Target, the EcoEI R protein C-terminal domain-containing protein: MIEQSPESLSDIEVLDILQSMKKDKLDTEANEIIRNGGKAGRQEAHKQALVALNTSFEDKFVEAVTLALGLNSGQAKKIRYKKDRIRILKARGIDYLAIDGAETAQVLAQVAQAIGREDATVTHDLHNIFPFWKEGWPMVQFDNAYKILAEDITIHYQATLDTLLAQLGGN

Starting design, an 81-residue minibinder: MRREVEVTIRRERDPKGRRRVVVKITLRLFDDDGNLLEEEEFYFVFDEDGNVREAPDEFGGEPFPLTPLSRRYLRMQVENQ

Modelled complex:
Amino acid sequence: MIEQSPESLSDIEVLDILQSMKKDKLDTEANEIIRNGGKAGRQEAHKQALVALNTSFEDKFVEAVTLALGLNSGQAKKIRYKKDRIRILKARGIDYLAIDGAETAQVLAQVAQAIGREDATVTHDLHNIFPFWKEGWPMVQFDNAYKILAEDITIHYQATLDTLLAQLGGN
Amino acid sequence: MRREVEVTIRRERDPKGRRRVVVKITLRLFDDDGNLLEEEEFYFVFDEDGNVREAPDEFGGEPFPLTPLSRRYLRMQVENQ
């Protein structure tokens, strides 16, 4: 059972690309923002770095999932949103919420939204995520939030790639 | 308005002689004139196995239901000191 169709060889190319993506860094732009912020701009730089980190993760997530699952352009746009992400992955046999760190992806997206659309005010969904975030109050401690979320979103990214690789490699 | 966060860490032994780490978080909210509007305190305890719990009954302060990210933040603070 050694012979494989031409489509099986194409699957090998997808696996190679996904393996290569495990080497990608999510935090390159975010770290540059932090370095450029200086002492006086430390909190503002980490605030902006959180937004950049979310963008980088979502772009890489969409790239990996689209490649692995053969999504069309419409589906690829939809998996940036939680409900569509869960539904589209489930249709392909992947329980997204069971992937390690899936909740971190949701928190990071909510943080980026609060920064961009709510003037960095703690929203209801962010209430008590950390002891220092209370709904309706200004968000603070961006540097500490960044350190935690950057590490955890990297774990989630790797777990996502591992899940995709296992599904494809398992036939 | 301006918000300040103070974290204080104390390494000690409990009444049974077991090592523990007590973390106190103080949140202060000031108006634009520098007047203190609100203050909240939370206490957390890491036992010798590294498990964290809130400890308002033992040390005072307000209850805070821990989340996975809150546990990560508290562990990071303890590890940095």

The site combines target loop residues, including P131, F132, K134 and W137, with a helical surface bearing N144, I148, E151 and D152. The binder lays three strands against the loop region, while its helix reaches across both parts. Below, residues numbered above 100 belong to the target and all others to the binder.

All structures and binding outcomes here are computed, not measured in a laboratory. Each design mutates the baseline, meaning the best design so far.

## Design 1: L29V

Problem: Is L29V predicted to improve or worsen binding?

Solution: Neither; it looks neutral. On the second strand, L29 rests against the target's W137, and the shorter valine still reaches that ring. Either hydrophobic side chain seems adequate. The baseline keeps L29.

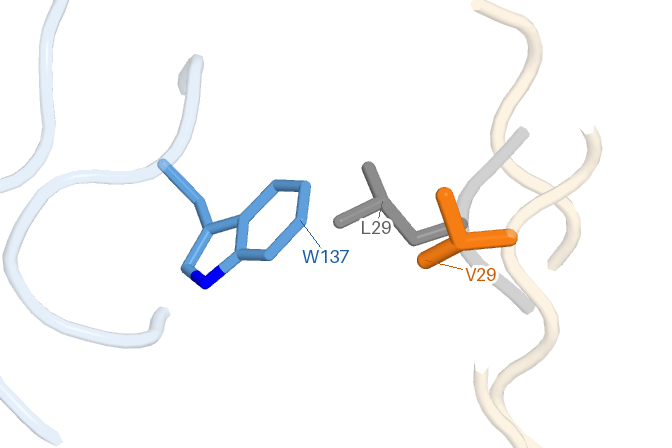
L29V beside target W137, with the old side chain in gray, the new one in orange and the target in blue. Throughout, dashed lines are the polar contacts of just the one model drawn; some don't hold up in repeat predictions, and the text doesn't count them.

## Design 2: I25Y

Problem: In what direction, if any, does I25Y move predicted binding?

Solution: Downward. I25, also on the second strand, touches the target's P131. The tyrosine variant cannot be placed reliably, so crowding by its larger ring is only a possible explanation. I25 stays.

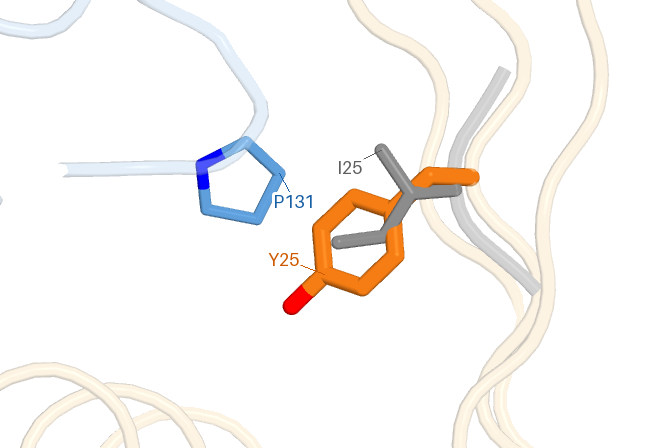
I25Y near target P131, with the variant laid onto the earlier design's pose.

## Design 3: E38F

Problem: Is E38F expected to bind better than, worse than or the same as the baseline?

Solution: About the same. The third-strand glutamate lies against the target's W137, whereas phenylalanine finds no lasting contact. An aromatic ring placed near a tryptophan does not necessarily stack with it. E38 stays.

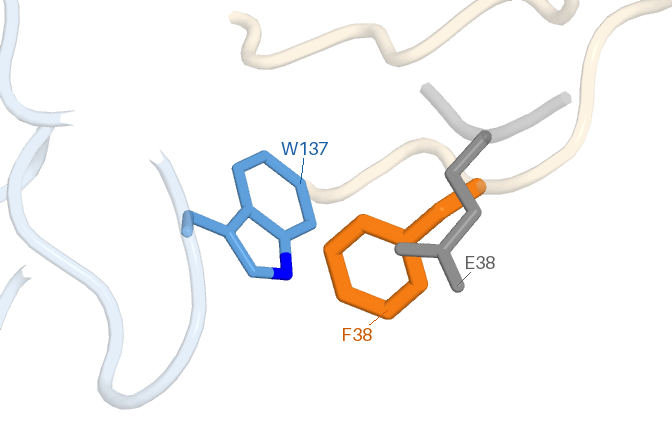
E38F beside target W137.

## Design 4: F64D

Problem: Is the F64D variant predicted to bind more strongly?

Solution: Yes, it appears to. In a binder loop, F64 contacts the target's N128, F130 and P131, while aspartate has no consistent partner. Elsewhere, V5 gains contact with V140, L27 with W137 and F44 with P131, although L29 leaves W137. Removing the bulky ring may let the strands settle more favorably. F64D joins the baseline.

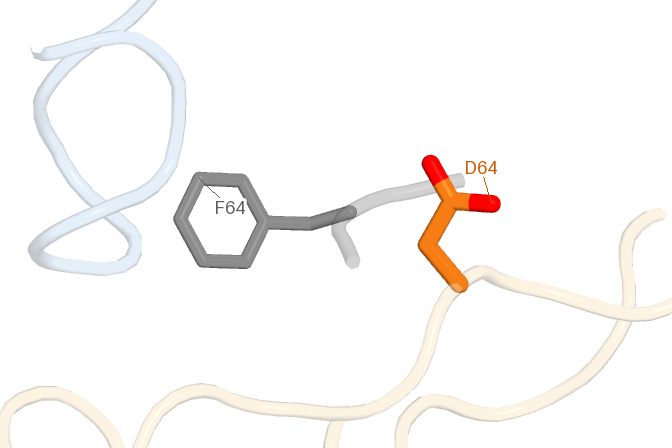
F64D, with the old binder laid onto the new pose and no target residue close enough to draw.

## Design 5: F42R

Problem: You need predicted binding at least as good as the baseline's. Does F42R clear that bar?

Solution: Yes, and surpasses it. On the third strand, F42 leans against the target's K134. Arginine instead hydrogen-bonds to N128 and the backbone of P131, suggesting that this part of the loop suits a long hydrogen-bond donor. E38 also gains a salt bridge to K134, L29 returns to W137 and V5 moves from V140 to F132, while S70 loses a hydrogen bond to the N128 backbone. F42R is carried forward.

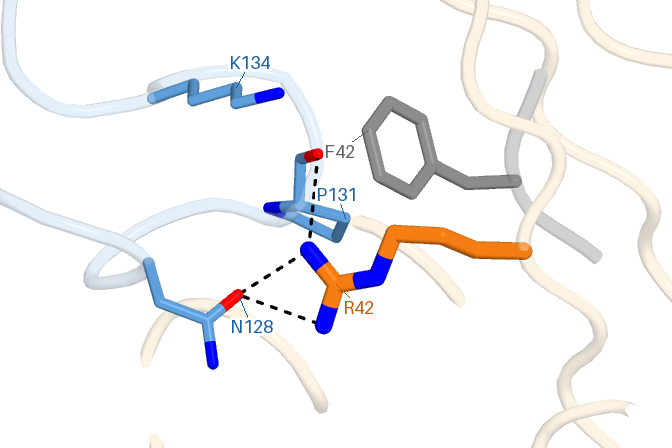
F42R with target N128, P131 and K134.

## Design 6: I25L

Problem: Does I25L strengthen modelled binding?

Solution: Yes, it does. Both isomers contact the target's P131, and the binder's Y73 actually loses its hydrogen bond to Q141 and its contact with I148. The contacts do not explain the gain, though leucine's branching may fit the proline better than isoleucine or tyrosine does. I25L enters the baseline.

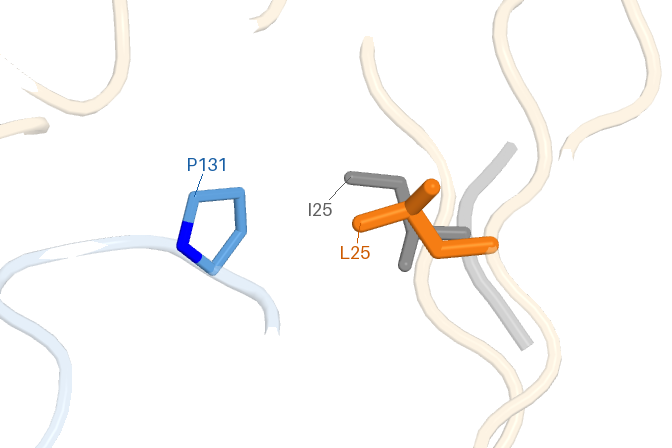
I25L beside target P131.

## Design 7: S70M

Problem: Does S70M improve or worsen predicted binding?

Solution: It worsens it. In the binder's helix, S70 touches P131 and hydrogen-bonds to the backbone of I129. Methionine touches N128 and P131 but lacks that bond. L74 also loses contact with P131, although Y73 regains its bond to Q141. The longer side chain probably hinders the helix's close approach to the loop. S70 stays.

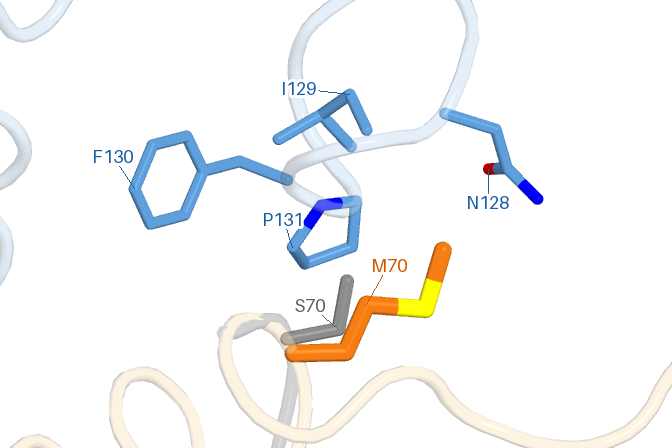
S70M with target N128, I129, F130 and P131.

## Design 8: R72I

Problem: Which way, if any, does R72I move computed binding?

Solution: Sharply downward. From the binder's helix, R72 lies against the target's I148 and forms salt bridges with E151 and D152. Isoleucine keeps only I148, probably leaving the acidic pair without a suitable partner. R3 also loses contacts, and new ones from V5 and V7 evidently do not compensate. R72 stays.

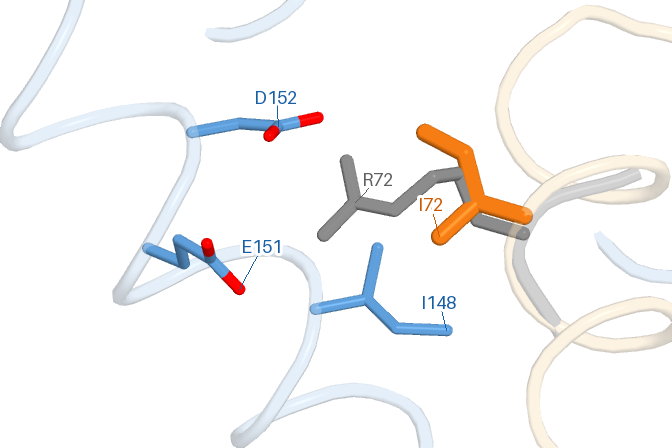
R72I with target I148, E151 and D152.

## Design 9: L27K

Problem: Is predicted binding for L27K better, worse or the same compared with the baseline?

Solution: Far worse. On the second strand, L27 nestles against the target's F132 and W137. Lysine retains only W137, and the binder shifts: R3 and V5 lose F132, while D64 reaches N128 and K134. A charged group likely sits poorly in this aromatic patch. L27 stays.

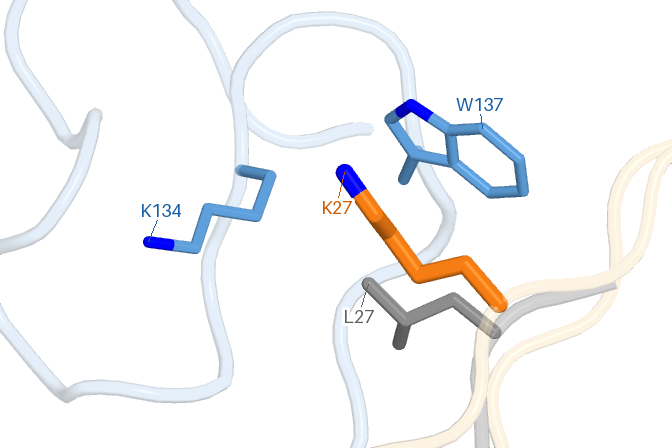
L27K with target K134 and W137, the old binder laid onto the new pose.

## Design 10: Y73M

Problem: Is the Y73M variant expected to bind more strongly?

Solution: No, it is predicted to bind much more weakly. Y73 extends from the binder's helix to the target's P131, F132 and N144. The methionine variant has no dependable pose, so its contacts are unknown. A flexible chain may be unable to replace the broad ring spanning the target's loop and helix. Y73 stays.

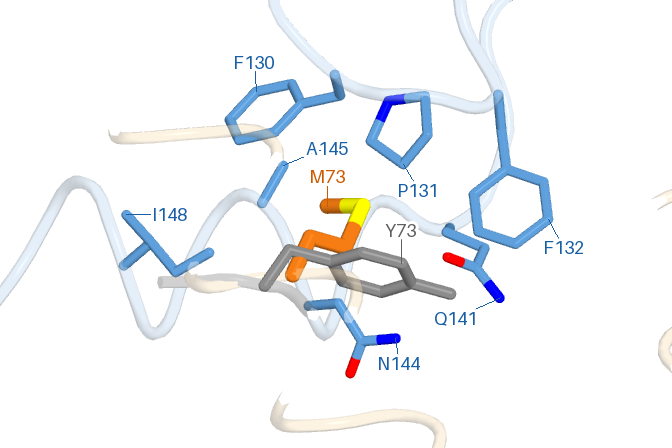
Y73M with target residues including P131, F132 and N144.

## Design 11: R42I

Problem: A design must at least match the baseline's predicted binding. Does R42I qualify?

Solution: No, it falls short. Isoleucine only grazes the target's P131 and K134 and cannot make arginine's hydrogen bonds to N128 and the P131 backbone. The salt bridge from E38 to K134 also disappears. Arginine outperforms both hydrophobic residues tried here, which points to the value of its polar tip. R42 stays.

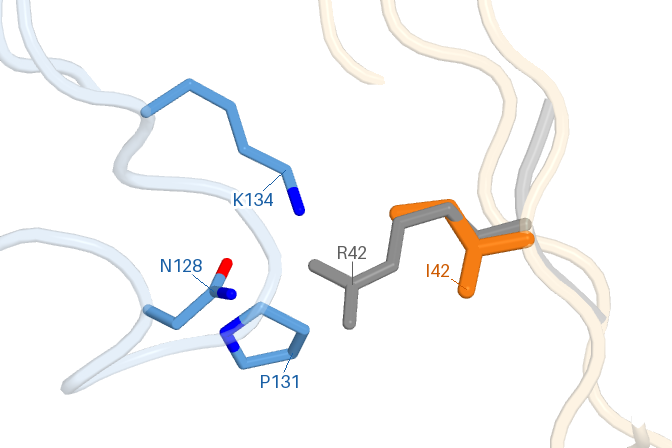
R42I with target N128, P131 and K134.

## Design 12: S70A

Problem: Does S70A strengthen computed binding?

Solution: No, it stays about the same. Alanine keeps the P131 contact and hydrogen-bonds to the target's I129, backbone to backbone. Taken with S70M, this suggests that small size matters more here than the serine hydroxyl. The baseline keeps S70.

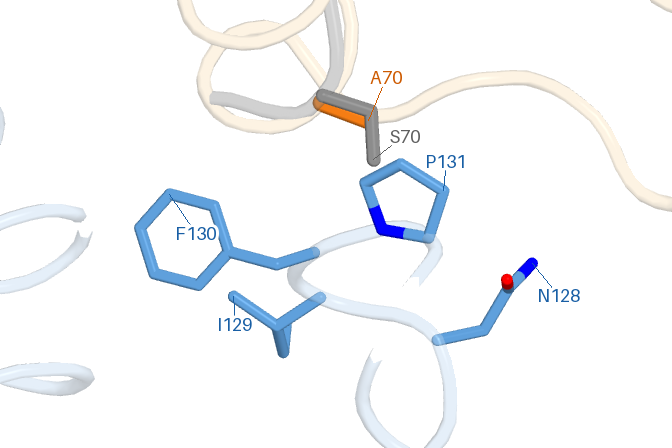
S70A with target N128, I129, F130 and P131.

## Design 13: F44Y

Problem: Should F44Y be expected to improve or worsen binding?

Solution: It worsens predicted binding greatly. Both rings reach from the third strand to the target's P131, so the contacts leave the drop unexplained. One possibility is that the added hydroxyl lacks room or a hydrogen-bond partner. F44 stays.

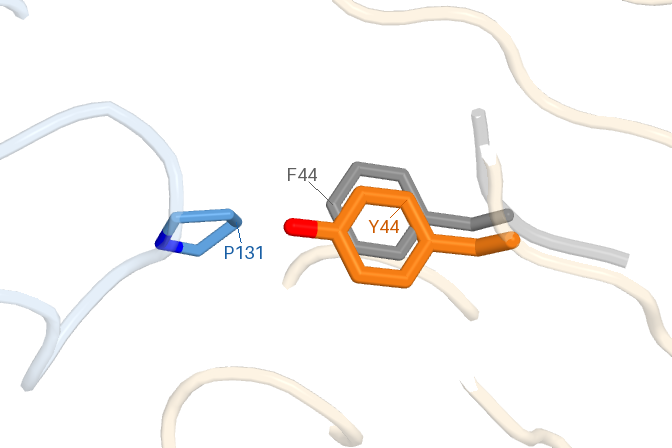
F44Y beside target P131.

## Design 14: R72L

Problem: In what direction, if any, does R72L shift predicted binding?

Solution: Steeply downward. Like isoleucine, leucine holds on to the target's I148 but gives up the salt bridges to E151 and D152. Contacts along the first strand rearrange again, with R3 and V5 losing F132. Hydrophobic contact alone seems insufficient at position 72, whichever way the side chain branches. R72 stays.

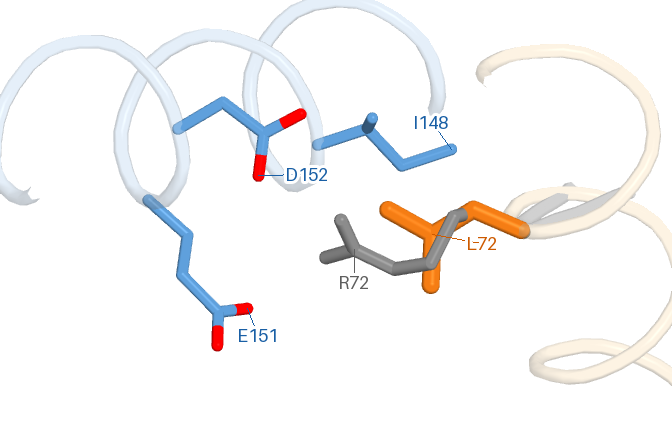
R72L with target I148, E151 and D152.

## Design 15: R3A

Problem: Is R3A modelled to bind better than, worse than or the same as the baseline?

Solution: Better. On the first strand, R3 hydrogen-bonds to the backbones of the target's F132 and P138 and touches W137, P138 and V140. Alanine merely touches P138, so the contacts do not account for the improvement. Immobilizing and desolvating arginine may cost more than its bonds return. R3A is carried forward.

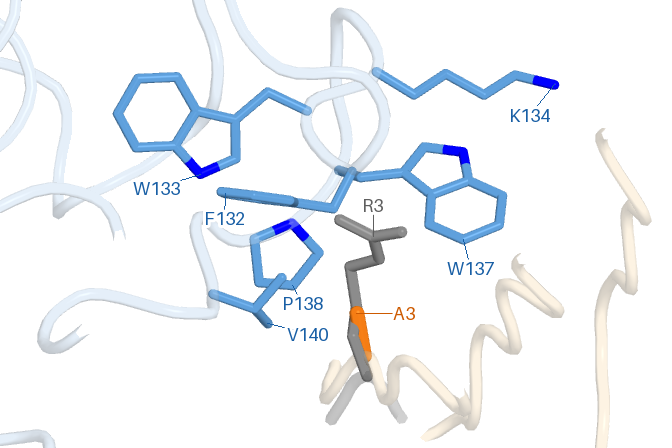
R3A with target residues including F132, W137, P138 and V140.

## Design 16: L69F

Problem: Is the L69F variant predicted to bind more tightly?

Solution: No, it appears comparable. In the binder's helix, L69 meets the target's V107, F130 and L149. Phenylalanine keeps these and adds E103, T104, I129 and I148, while M76 loses N144. The patch seems to accept either hydrophobic residue, with no net benefit from the wider reach. L69 stays.

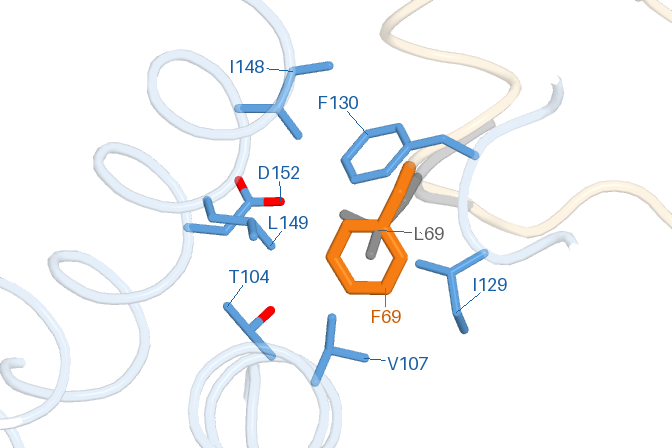
L69F with target residues including V107, F130 and L149.

## Design 17: D64V

Problem: You want to give up no predicted binding. Does D64V meet that condition?

Solution: Yes, it roughly matches the baseline. Aspartate has no stable target contact, and valine only brushes N128. The earlier gain at this loop position therefore more likely reflects removing phenylalanine than adding a negative charge. D64 stays.

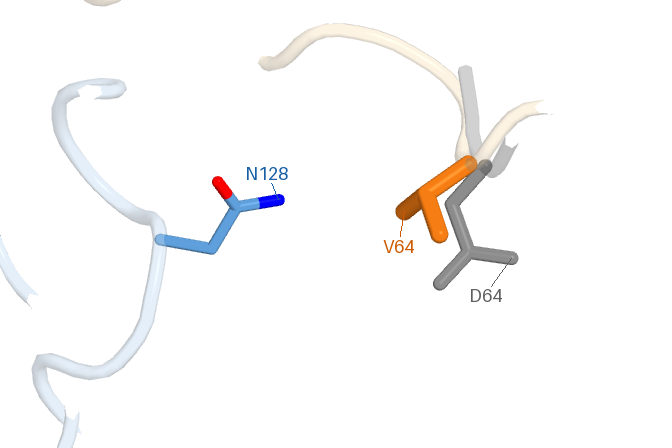
D64V beside target N128.

## Design 18: R72H

Problem: Does R72H strengthen predicted binding?

Solution: No, it remains about the same. Histidine lacks arginine's salt bridges but contacts both I148 and E151, and Y73 gains I148 as L74 loses P131. Given the results for isoleucine and leucine, a polar side chain that reaches the acidic patch may be enough. R72 stays.

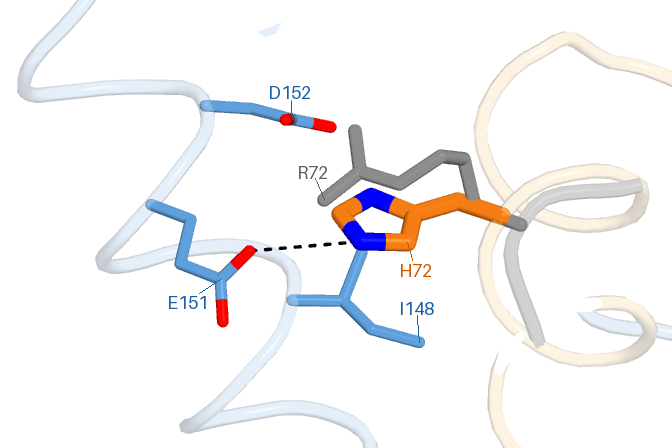
R72H with target I148, E151 and D152.

## What the target wants

The best design overall is R3A+I25L+F42R+F64D. It is predicted to bind far better than the start, and its interface is modelled with confidence.

Its sequence: MRAEVEVTIRRERDPKGRRRVVVKLTLRLFDDDGNLLEEEERYFVFDEDGNVREAPDEFGGEPDPLTPLSRRYLRMQVENQ

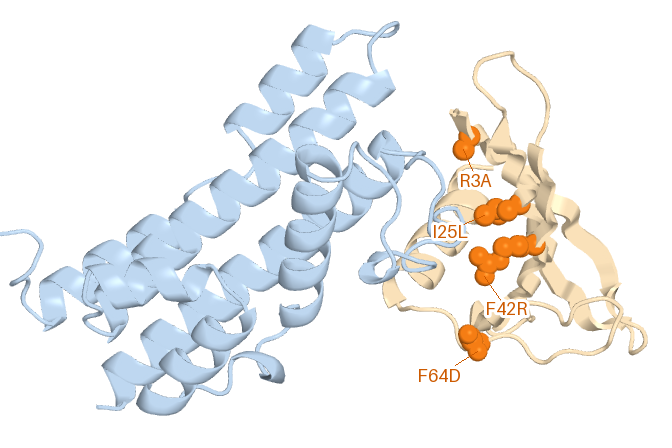
The whole final complex, with the target in pale blue, the binder in pale orange and the side chains of R3A+I25L+F42R+F64D as orange spheres.

The predictions favor a closely fitted, mostly hydrophobic surface around the target's P131 and F132. On the binder, that means leucine at 25, a nonpolar residue such as leucine at 27, phenylalanine at 44 and tyrosine at 73, with a small serine or alanine at 70. They disfavor tyrosine at 25 or 44, lysine at 27 and methionine at 70 or 73.

Around that center, they favor polar partners: arginine at 42 for N128 and the P131 backbone, and arginine or histidine at 72 facing the acidic E151 and D152. Hydrophobic alternatives fare worse at both positions, especially 72.

Finally, the predictions prefer alanine to arginine at 3, and aspartate or valine to phenylalanine at 64, even though the larger residues touch more of the target. Positions 29, 38 and 69 each tolerate the one substitution tried. At this site, predicted binding appears to depend more on matching size and polarity than on adding contacts.